# Shaping a minibinder for ribosomal RNA small subunit methyltransferase H

Target sequence: MTHNRLQIEHVSILVEEMLHFFQNSQLSTFFDGTLGAGGHAKAILEAHPEIQRFIGCDKDPEALEIASRVLEPWKDKVELIQGNFASLDQYLNERNIQHVDGFFLT

Starting binder sequence: MTPEELLLDIFKKYQEAMKAIKNKESLEVVAEKALAFGAAALDAVDSEELQAAYDEFKRKAKEGKMSYKDARRFINKVLGDFAKAMMQ

Co-folded model of the target and the binder:
Amino acid sequence: MTHNRLQIEHVSILVEEMLHFFQNSQLSTFFDGTLGAGGHAKAILEAHPEIQRFIGCDKDPEALEIASRVLEPWKDKVELIQGNFASLDQYLNERNIQHVDGFFLT
Amino acid sequence: MTPEELLLDIFKKYQEAMKAIKNKESLEVVAEKALAFGAAALDAVDSEELQAAYDEFKRKAKEGKMSYKDARRFINKVLGDFAKAMMQ
Repeated sequence: MTHNRLQIEHVSILVEEMLHFFQNSQLSTFFDGTLGAGGHAKAILEAHPEIQRFIGCDKDPEALEIASRVLEPWKDKVELIQGNFASLDQYLNERNIQHVDGFFLT
Repeated sequence: MTPEELLLDIFKKYQEAMKAIKNKESLEVVAEKALAFGAAALDAVDSEELQAAYDEFKRKAKEGKMSYKDARRFINKVLGDFAKAMMQ
């Protein structure tokens, strides 16, 4: 029986911590499960021009609309999904994605 | 460990496991890293399904019956189950 229970509302990762974590990674496919207005997504896409495929999801259509405008410079490599990141395995399977090089869940 | 540090550690172990597969490291090393990722996820979330997958993969690795495909399948299942549990 596990002693820990990590839930999305318990996590707050600063943009700087995210960028530091991935700074030496080669990121081809990246998933953002809590896209929001696209702030973290913008930061990672700026830092990692080698990203070829970025997938972000959010349940809130207003957040997706804002993120779409924020991420316009990368529209050729960005896909935004209205949905819950709990369906991550379904989203990947539907797209024939075998793995992601990084993911971010808040 | 803070929730943030725990999540980032899990990301690191995922990357290390997938890199081991990509680099065709020995199946022993791949199994070790895949199990480390699974164990970290199990420490973070309460999932009977994930625990069962972990135990089965560990047994398969111990018996010498694990392939790179088995490891990739396990790692992806851990990621999916972890994501589901995070949304509780």

The target is ribosomal RNA small subunit methyltransferase H from Chlamydiota, possibly just one domain of it, and the binder is a helical protein of 88 residues. The site includes hydrophobic target residues such as Ile13, Phe21, Leu88 and Phe103, together with loops near the N-terminus and around His99. The binder meets it mainly through helices 1 and 4.

All structures here, and all verdicts on whether binding rises, falls or holds, are computed rather than measured. Each candidate carries mutations in the binder and is compared with its parent, the best design up to that point.

## Helices 1 and 2

Gln15 hydrogen-bonds to the backbone of target Asp101. What follows from changing Gln15 to His?

Prediction: The candidate ranks lower and is set aside. It has no reliably modelled binding position, so its contacts are unknown. The rigid ring may be unable to reproduce the hydrogen bond of the flexible amide.

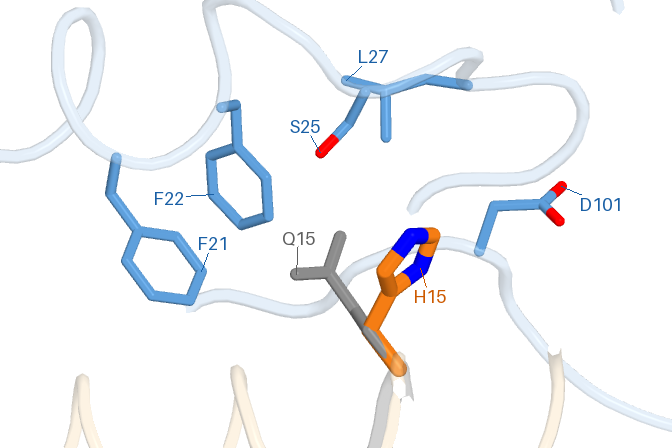
Gln15 to His, overlaid on the parent's pose, with the old side chain gray, the new one orange, and target residues including Phe21, Ser25 and Asp101 blue. Each close-up shows one of several predicted models, with close polar atoms joined by dashes; the text counts only contacts that most of the models share.

Leu42, in helix 2, has no consistent contact with the target. Does changing Leu42 to Tyr matter?

Prediction: Predicted affinity is lower, so leucine stays. The complex becomes uncertain, and contacts offer no explanation. Perhaps the larger ring disturbs the binder's own packing.

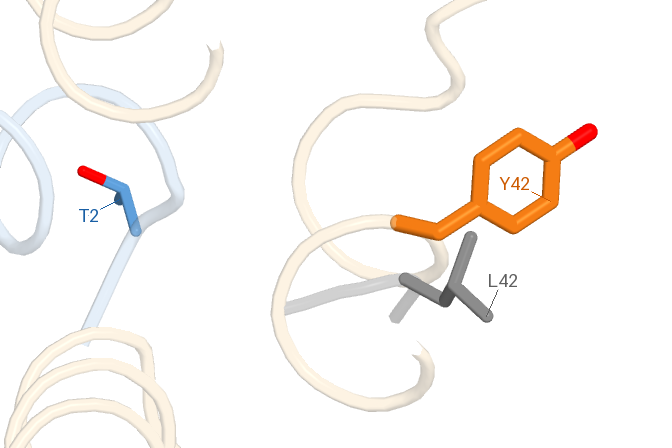
Leu42 to Tyr, shown with target Thr2.

Pro3 only grazes target Leu6, His10 and Val11. How does Pro3 to Val fare?

Prediction: This candidate is predicted to bind worse and is dropped. Its placement on the target is unclear. Proline often suits the first turn of a helix, so its value may be structural.

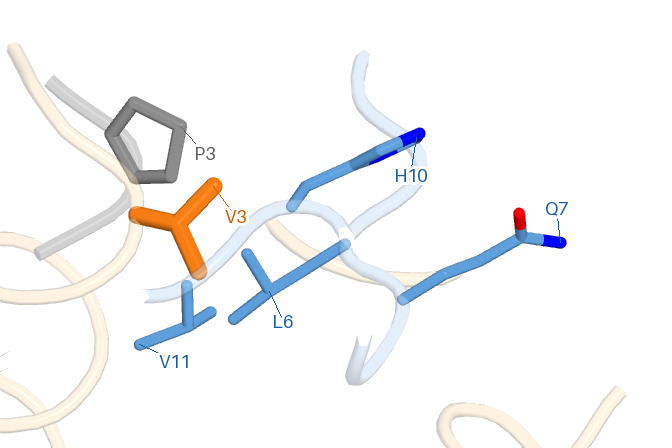
Pro3 to Val, overlaid on the parent's pose, with target Leu6, His10 and Val11.

Leu8 rests against target Ile13 and Phe21, while Leu42 has no regular partner. What if Leu8 to Met is paired with Leu42 to Asn?

Prediction: The rank is about the same, and the parent stays. Met8 keeps both contacts, Asn42 finds no lasting one, and binder Asp46 now meets target Arg5. Methionine plausibly covers the same hydrophobic patch as leucine.

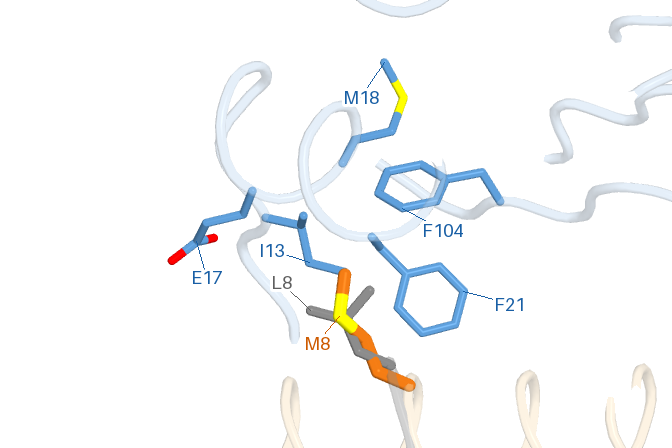
Leu8 to Met, with target Ile13, Met18 and Phe21.

## Helix 1 beside the target's His99 loop

Tyr14 touches target Val100 and Phe103 and hydrogen-bonds to the Val100 backbone, while Met18 lies against target His99. What do Tyr14 to His and Met18 to Thr do together?

Prediction: The modelled interface improves, and this candidate becomes the parent. Both new residues preserve those contacts. Binder Ile21 and Lys22 now reach target His99, and Lys22 forms a salt bridge with target Asp101, although helix 4 loses some packing. Smaller side chains may let helix 1 settle closer to the loop, but neither mutation can be credited alone.

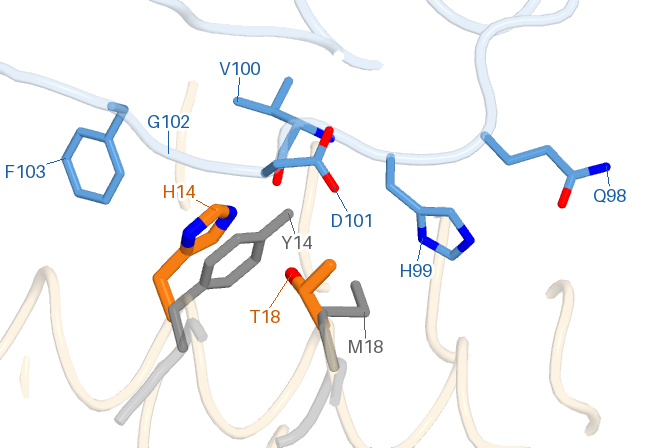
Tyr14 to His and Met18 to Thr, with target His99, Val100 and Phe103.

His14 holds the backbone of target Val100 and touches both that residue and target Phe103. What is the effect of His14 to Glu?

Prediction: The candidate ranks far lower, and histidine stays. No dependable bound arrangement emerges. Tyrosine and histidine each offer a ring and a hydrogen-bond donor, whereas glutamate offers neither and probably brings a charge against hydrophobic surface.

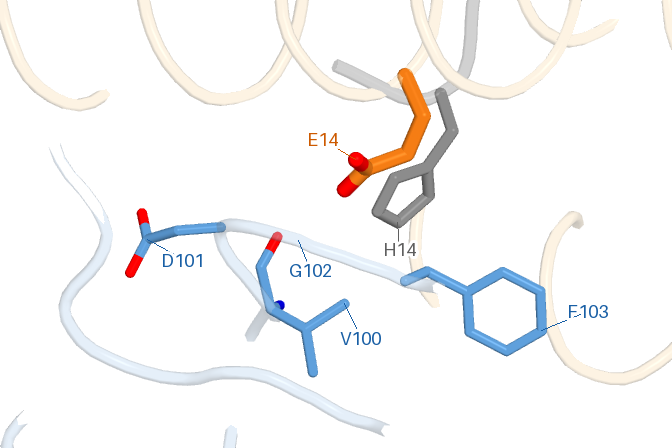
His14 to Glu, with target Val100, Asp101 and Phe103.

## The start of helix 1

Leu7 contacts target Leu6. What happens on changing Leu7 to Phe?

Prediction: The mutation is expected to reduce affinity and is not kept. The ring reaches target Ile8, Val11, Ile13 and Leu105, but helix 2 loses a salt bridge and a backbone hydrogen bond to target Arg5, and binder Ile21 leaves target His99. Making room for the ring may cost more than its packing returns.

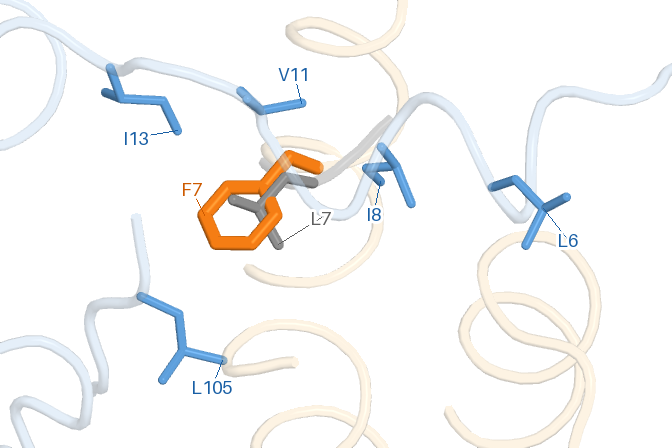
Leu7 to Phe, with target Leu6, Ile8, Ile13 and Leu105.

Glu4 lies along target Val11, Ser12 and Ile13, hydrogen-bonding to the Ser12 backbone. What does the charge reversal Glu4 to Lys do?

Prediction: Predicted affinity is higher, and Lys4 is carried forward. It retains the Val11 contact and the hydrogen bond, and adds a salt bridge to target Glu17. A positive side chain probably suits this acidic neighbour better than a negative one.

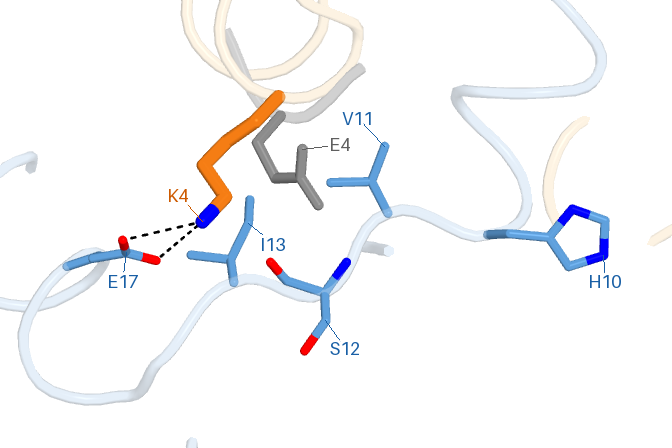
Glu4 to Lys, with target Val11, Ser12 and Glu17.

## The face of helix 4

Ala83 sits against target Phe31. How does the complex respond to Ala83 to Leu?

Prediction: The modelled interface deteriorates sharply, so alanine stays. Leucine contacts target Phe85, Leu88 and Leu105, and the binder shifts, rearranging contacts as far away as the start of helix 1. The parent's arrangement seems to leave room for only a small side chain here.

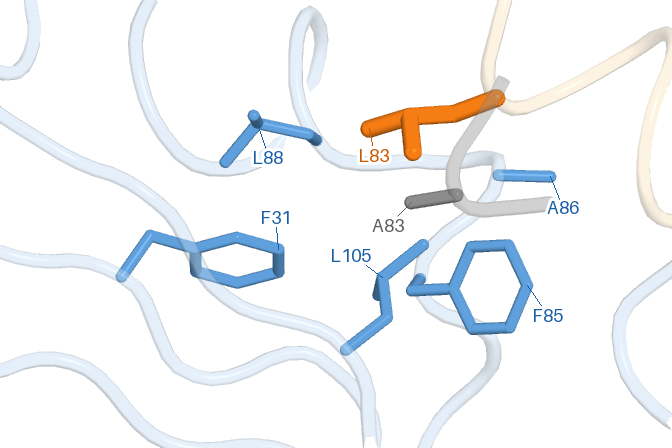
Ala83 to Leu, with target Phe31, Phe85, Leu88 and Leu105.

In this parent, Lys84 just brushes target Ala86. What comes of Lys84 to Val?

Prediction: Predicted affinity is essentially unchanged, and the parent is retained. Valine makes only glancing contact with target Phe85, suggesting that this position contributes little.

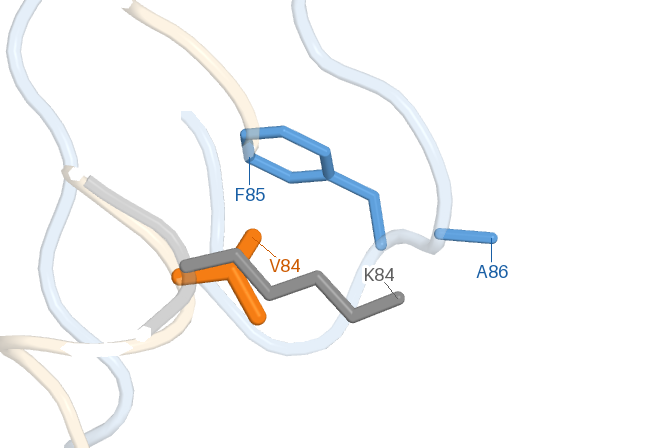
Lys84 to Val, with target Phe85 and Ala86.

Leu79 nestles among target Phe31, Leu88, Val100 and Phe103. Does Leu79 to Ile make a difference?

Prediction: The two designs rank about equally, and leucine stays. Isoleucine touches the same residues, while contacts elsewhere are both gained and lost. This hydrophobic pocket apparently accepts either branching pattern.

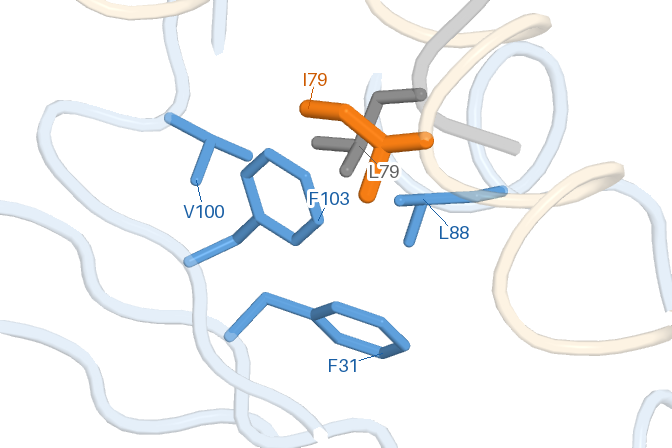
Leu79 to Ile, with target Phe31, Leu88, Val100 and Phe103.

## The middle and ends of helix 1

Phe11 presses against target Ile13, Phe21, Phe103 and Phe104. How does Phe11 to His compare?

Prediction: The candidate is predicted to bind worse and is discarded. His11 touches target Phe21, Phe103 and Leu105 and hydrogen-bonds to the Leu105 backbone, but binder His14 and Gln15 lose their hydrogen bonds to the target backbone. A polar ring is probably a poor match for this oily cluster.

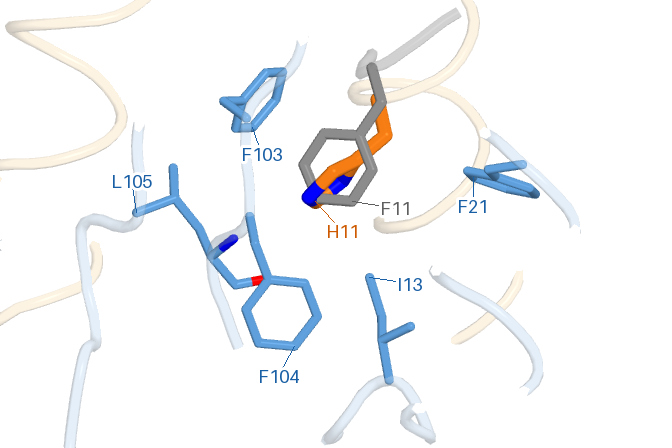
Phe11 to His, with target Phe21, Phe103 and Leu105.

With Phe11 still among target Ile13, Phe21, Phe103 and Phe104, what about Phe11 to Met?

Prediction: This candidate ranks higher and takes over as parent. Met11 contacts target Phe21, Phe22 and Phe103, although binder Gln15 loses its bond to target Asp101. A flexible, nonpolar chain may fit between the target's rings more comfortably than another ring does.

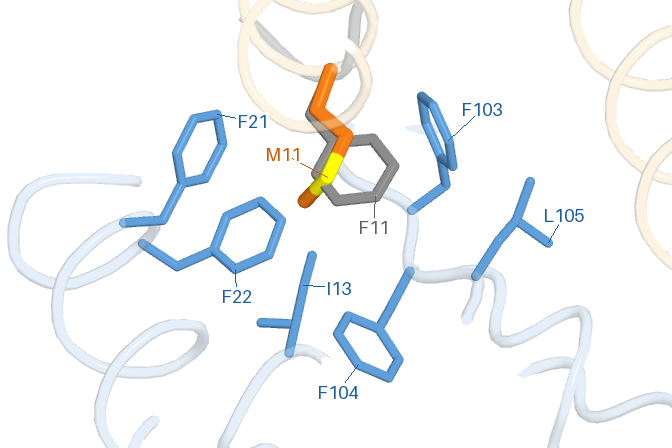
Phe11 to Met, with target Phe21, Phe22 and Phe103.

Pro3 now touches target Gln7 and Ile8, while Lys22 contacts target His99 and pairs with target Asp101. What results from Pro3 to Glu with Lys22 to Arg?

Prediction: Together they are expected to reduce affinity, and neither is kept. Glu3 meets target Leu6 and hydrogen-bonds to target His10 and the Gln7 backbone, but Arg22 scarcely reaches Asp101. Losing the salt bridge, the proline or both could be responsible.

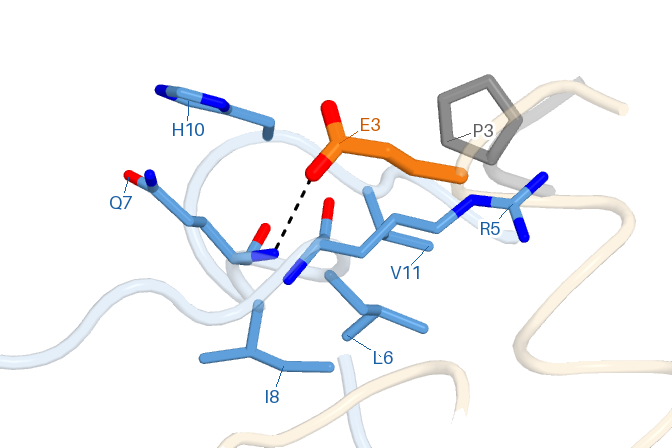
Pro3 to Glu, with target Leu6, Gln7, Ile8 and His10.

Ile21 leans on target His99. Where does Ile21 to Leu rank?

Prediction: It ranks higher and becomes the parent. Leucine touches the same histidine, so the contacts do not explain the gain. Its greater preference for helices may contribute.

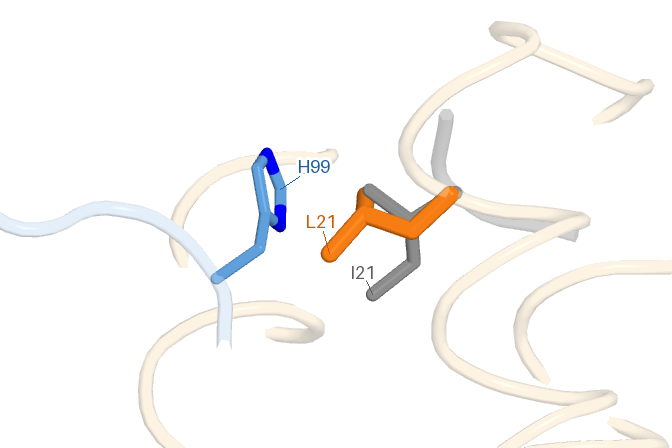
Ile21 to Leu, with target His99.

Lys4 engages target Val11, Ser12 and Glu17, and Met11 lies among target Phe21, Phe22 and Phe103. What happens when Lys4 to Asn accompanies Met11 to Trp?

Prediction: Predicted affinity is much lower, so the parent stands. Asn4 hydrogen-bonds to Glu17, but the salt bridge and the Ser12 bond are gone. Trp11 adds contacts with target Ile13 and Met18 and a hydrogen bond to the Phe103 backbone. Lost charge pairing and crowding are both plausible causes, and this pair cannot separate them.

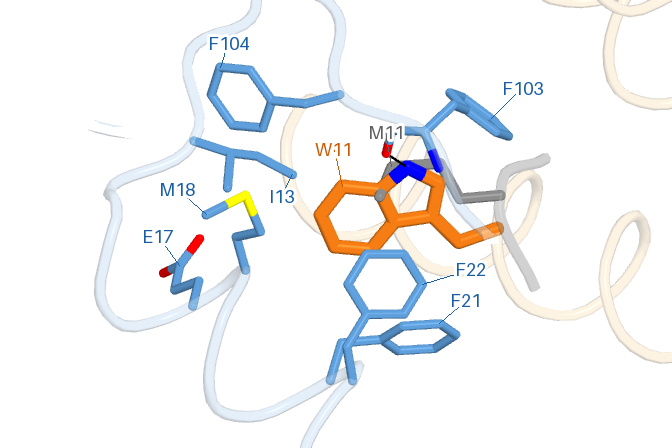
Met11 to Trp, with target Met18, Phe21, Phe22 and Phe103.

Thr18 touches target His99. What does Thr18 to Leu bring?

Prediction: The modelled interface deteriorates, and threonine remains. Leucine reaches target Asp101 as well as His99, but binder His14 loses its packing against target Val100. The larger side chain may hold that part of the helix away from the loop.

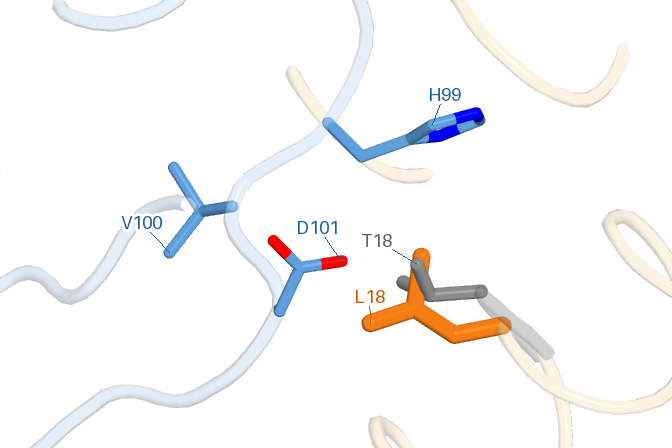
Thr18 to Leu, with target His99, Val100 and Asp101.

## Polar positions on helices 2 and 4

Asp43 makes only marginal contact with target Arg5. What is the outcome of Asp43 to Ala?

Prediction: The candidate is predicted to bind about as well as the parent, which is retained. Alanine also just skims Arg5, so the negative charge appears dispensable in this design.

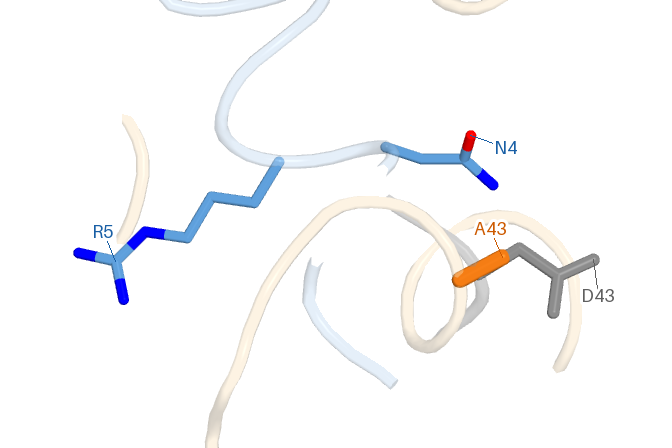
Asp43 to Ala, with target Asn4 and Arg5.

Asn76 rests on target Asp89 and Leu92 and hydrogen-bonds to the backbone of target Gln98. How does Asn76 to Tyr perform?

Prediction: It ranks lower and is not adopted. Tyrosine keeps the packing and extends to target His99 and Val100, trading the Gln98 hydrogen bond for one to the Val100 backbone. The compact amide may suit the loop's geometry better, though the contacts alone do not settle this.

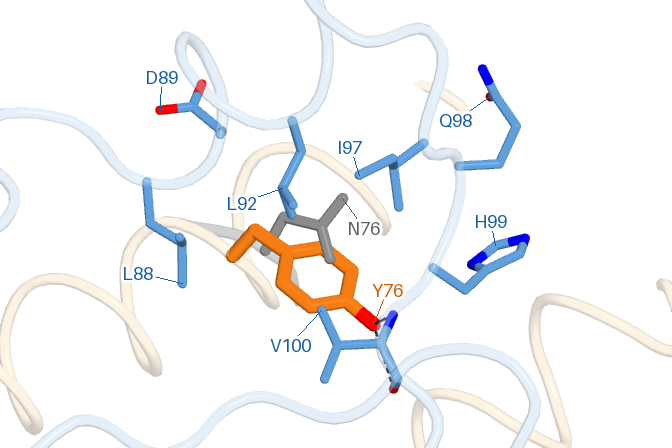
Asn76 to Tyr, with target Asp89, Leu92, Gln98 and Val100.

## The whole interface

The best design overall combines Glu4 to Lys, Phe11 to Met, Tyr14 to His, Met18 to Thr and Ile21 to Leu. It ranks far higher than the starting design, and its interface is modelled with confidence.

Final binder sequence: MTPKELLLDIMKKHQEATKALKNKESLEVVAEKALAFGAAALDAVDSEELQAAYDEFKRKAKEGKMSYKDARRFINKVLGDFAKAMMQ

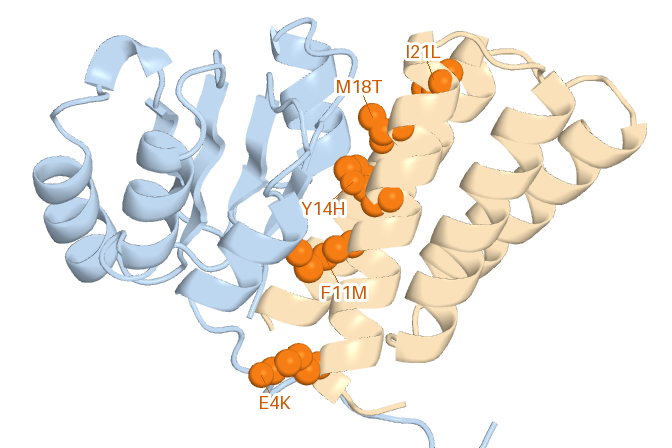
The final complex, with the target pale blue, the binder pale orange and the side chains that differ from the start as orange spheres.

Along helix 1, the predictions favor a positive charge at binder position 4, facing target Glu17, and nonaromatic hydrophobic side chains at 7, 8 and 11, covering target Ile13 and the phenylalanine cluster. Beside the target's His99 loop, they favor a hydrogen-bonding histidine at 14 together with a small threonine at 18, followed by leucine at 21. Binder Lys22 supplies a salt bridge to target Asp101.

On helix 4, they favor asparagine at 76 to hold the target backbone, leucine or isoleucine at 79, and a small residue at 83. Binder Phe82, Met86 and Met87 add hydrophobic packing but are untested, while positions 43 and 84 tolerate the replacements tried.

The predictions argue against glutamate at 14, histidine at 11 or 15, the tested replacements for binder Pro3, and extra bulk at 7, 18, 42, 76 and especially 83. Larger side chains repeatedly touch more of this target yet rank lower, so the favored binder matches each patch in size and chemistry while leaving neighbouring interactions intact.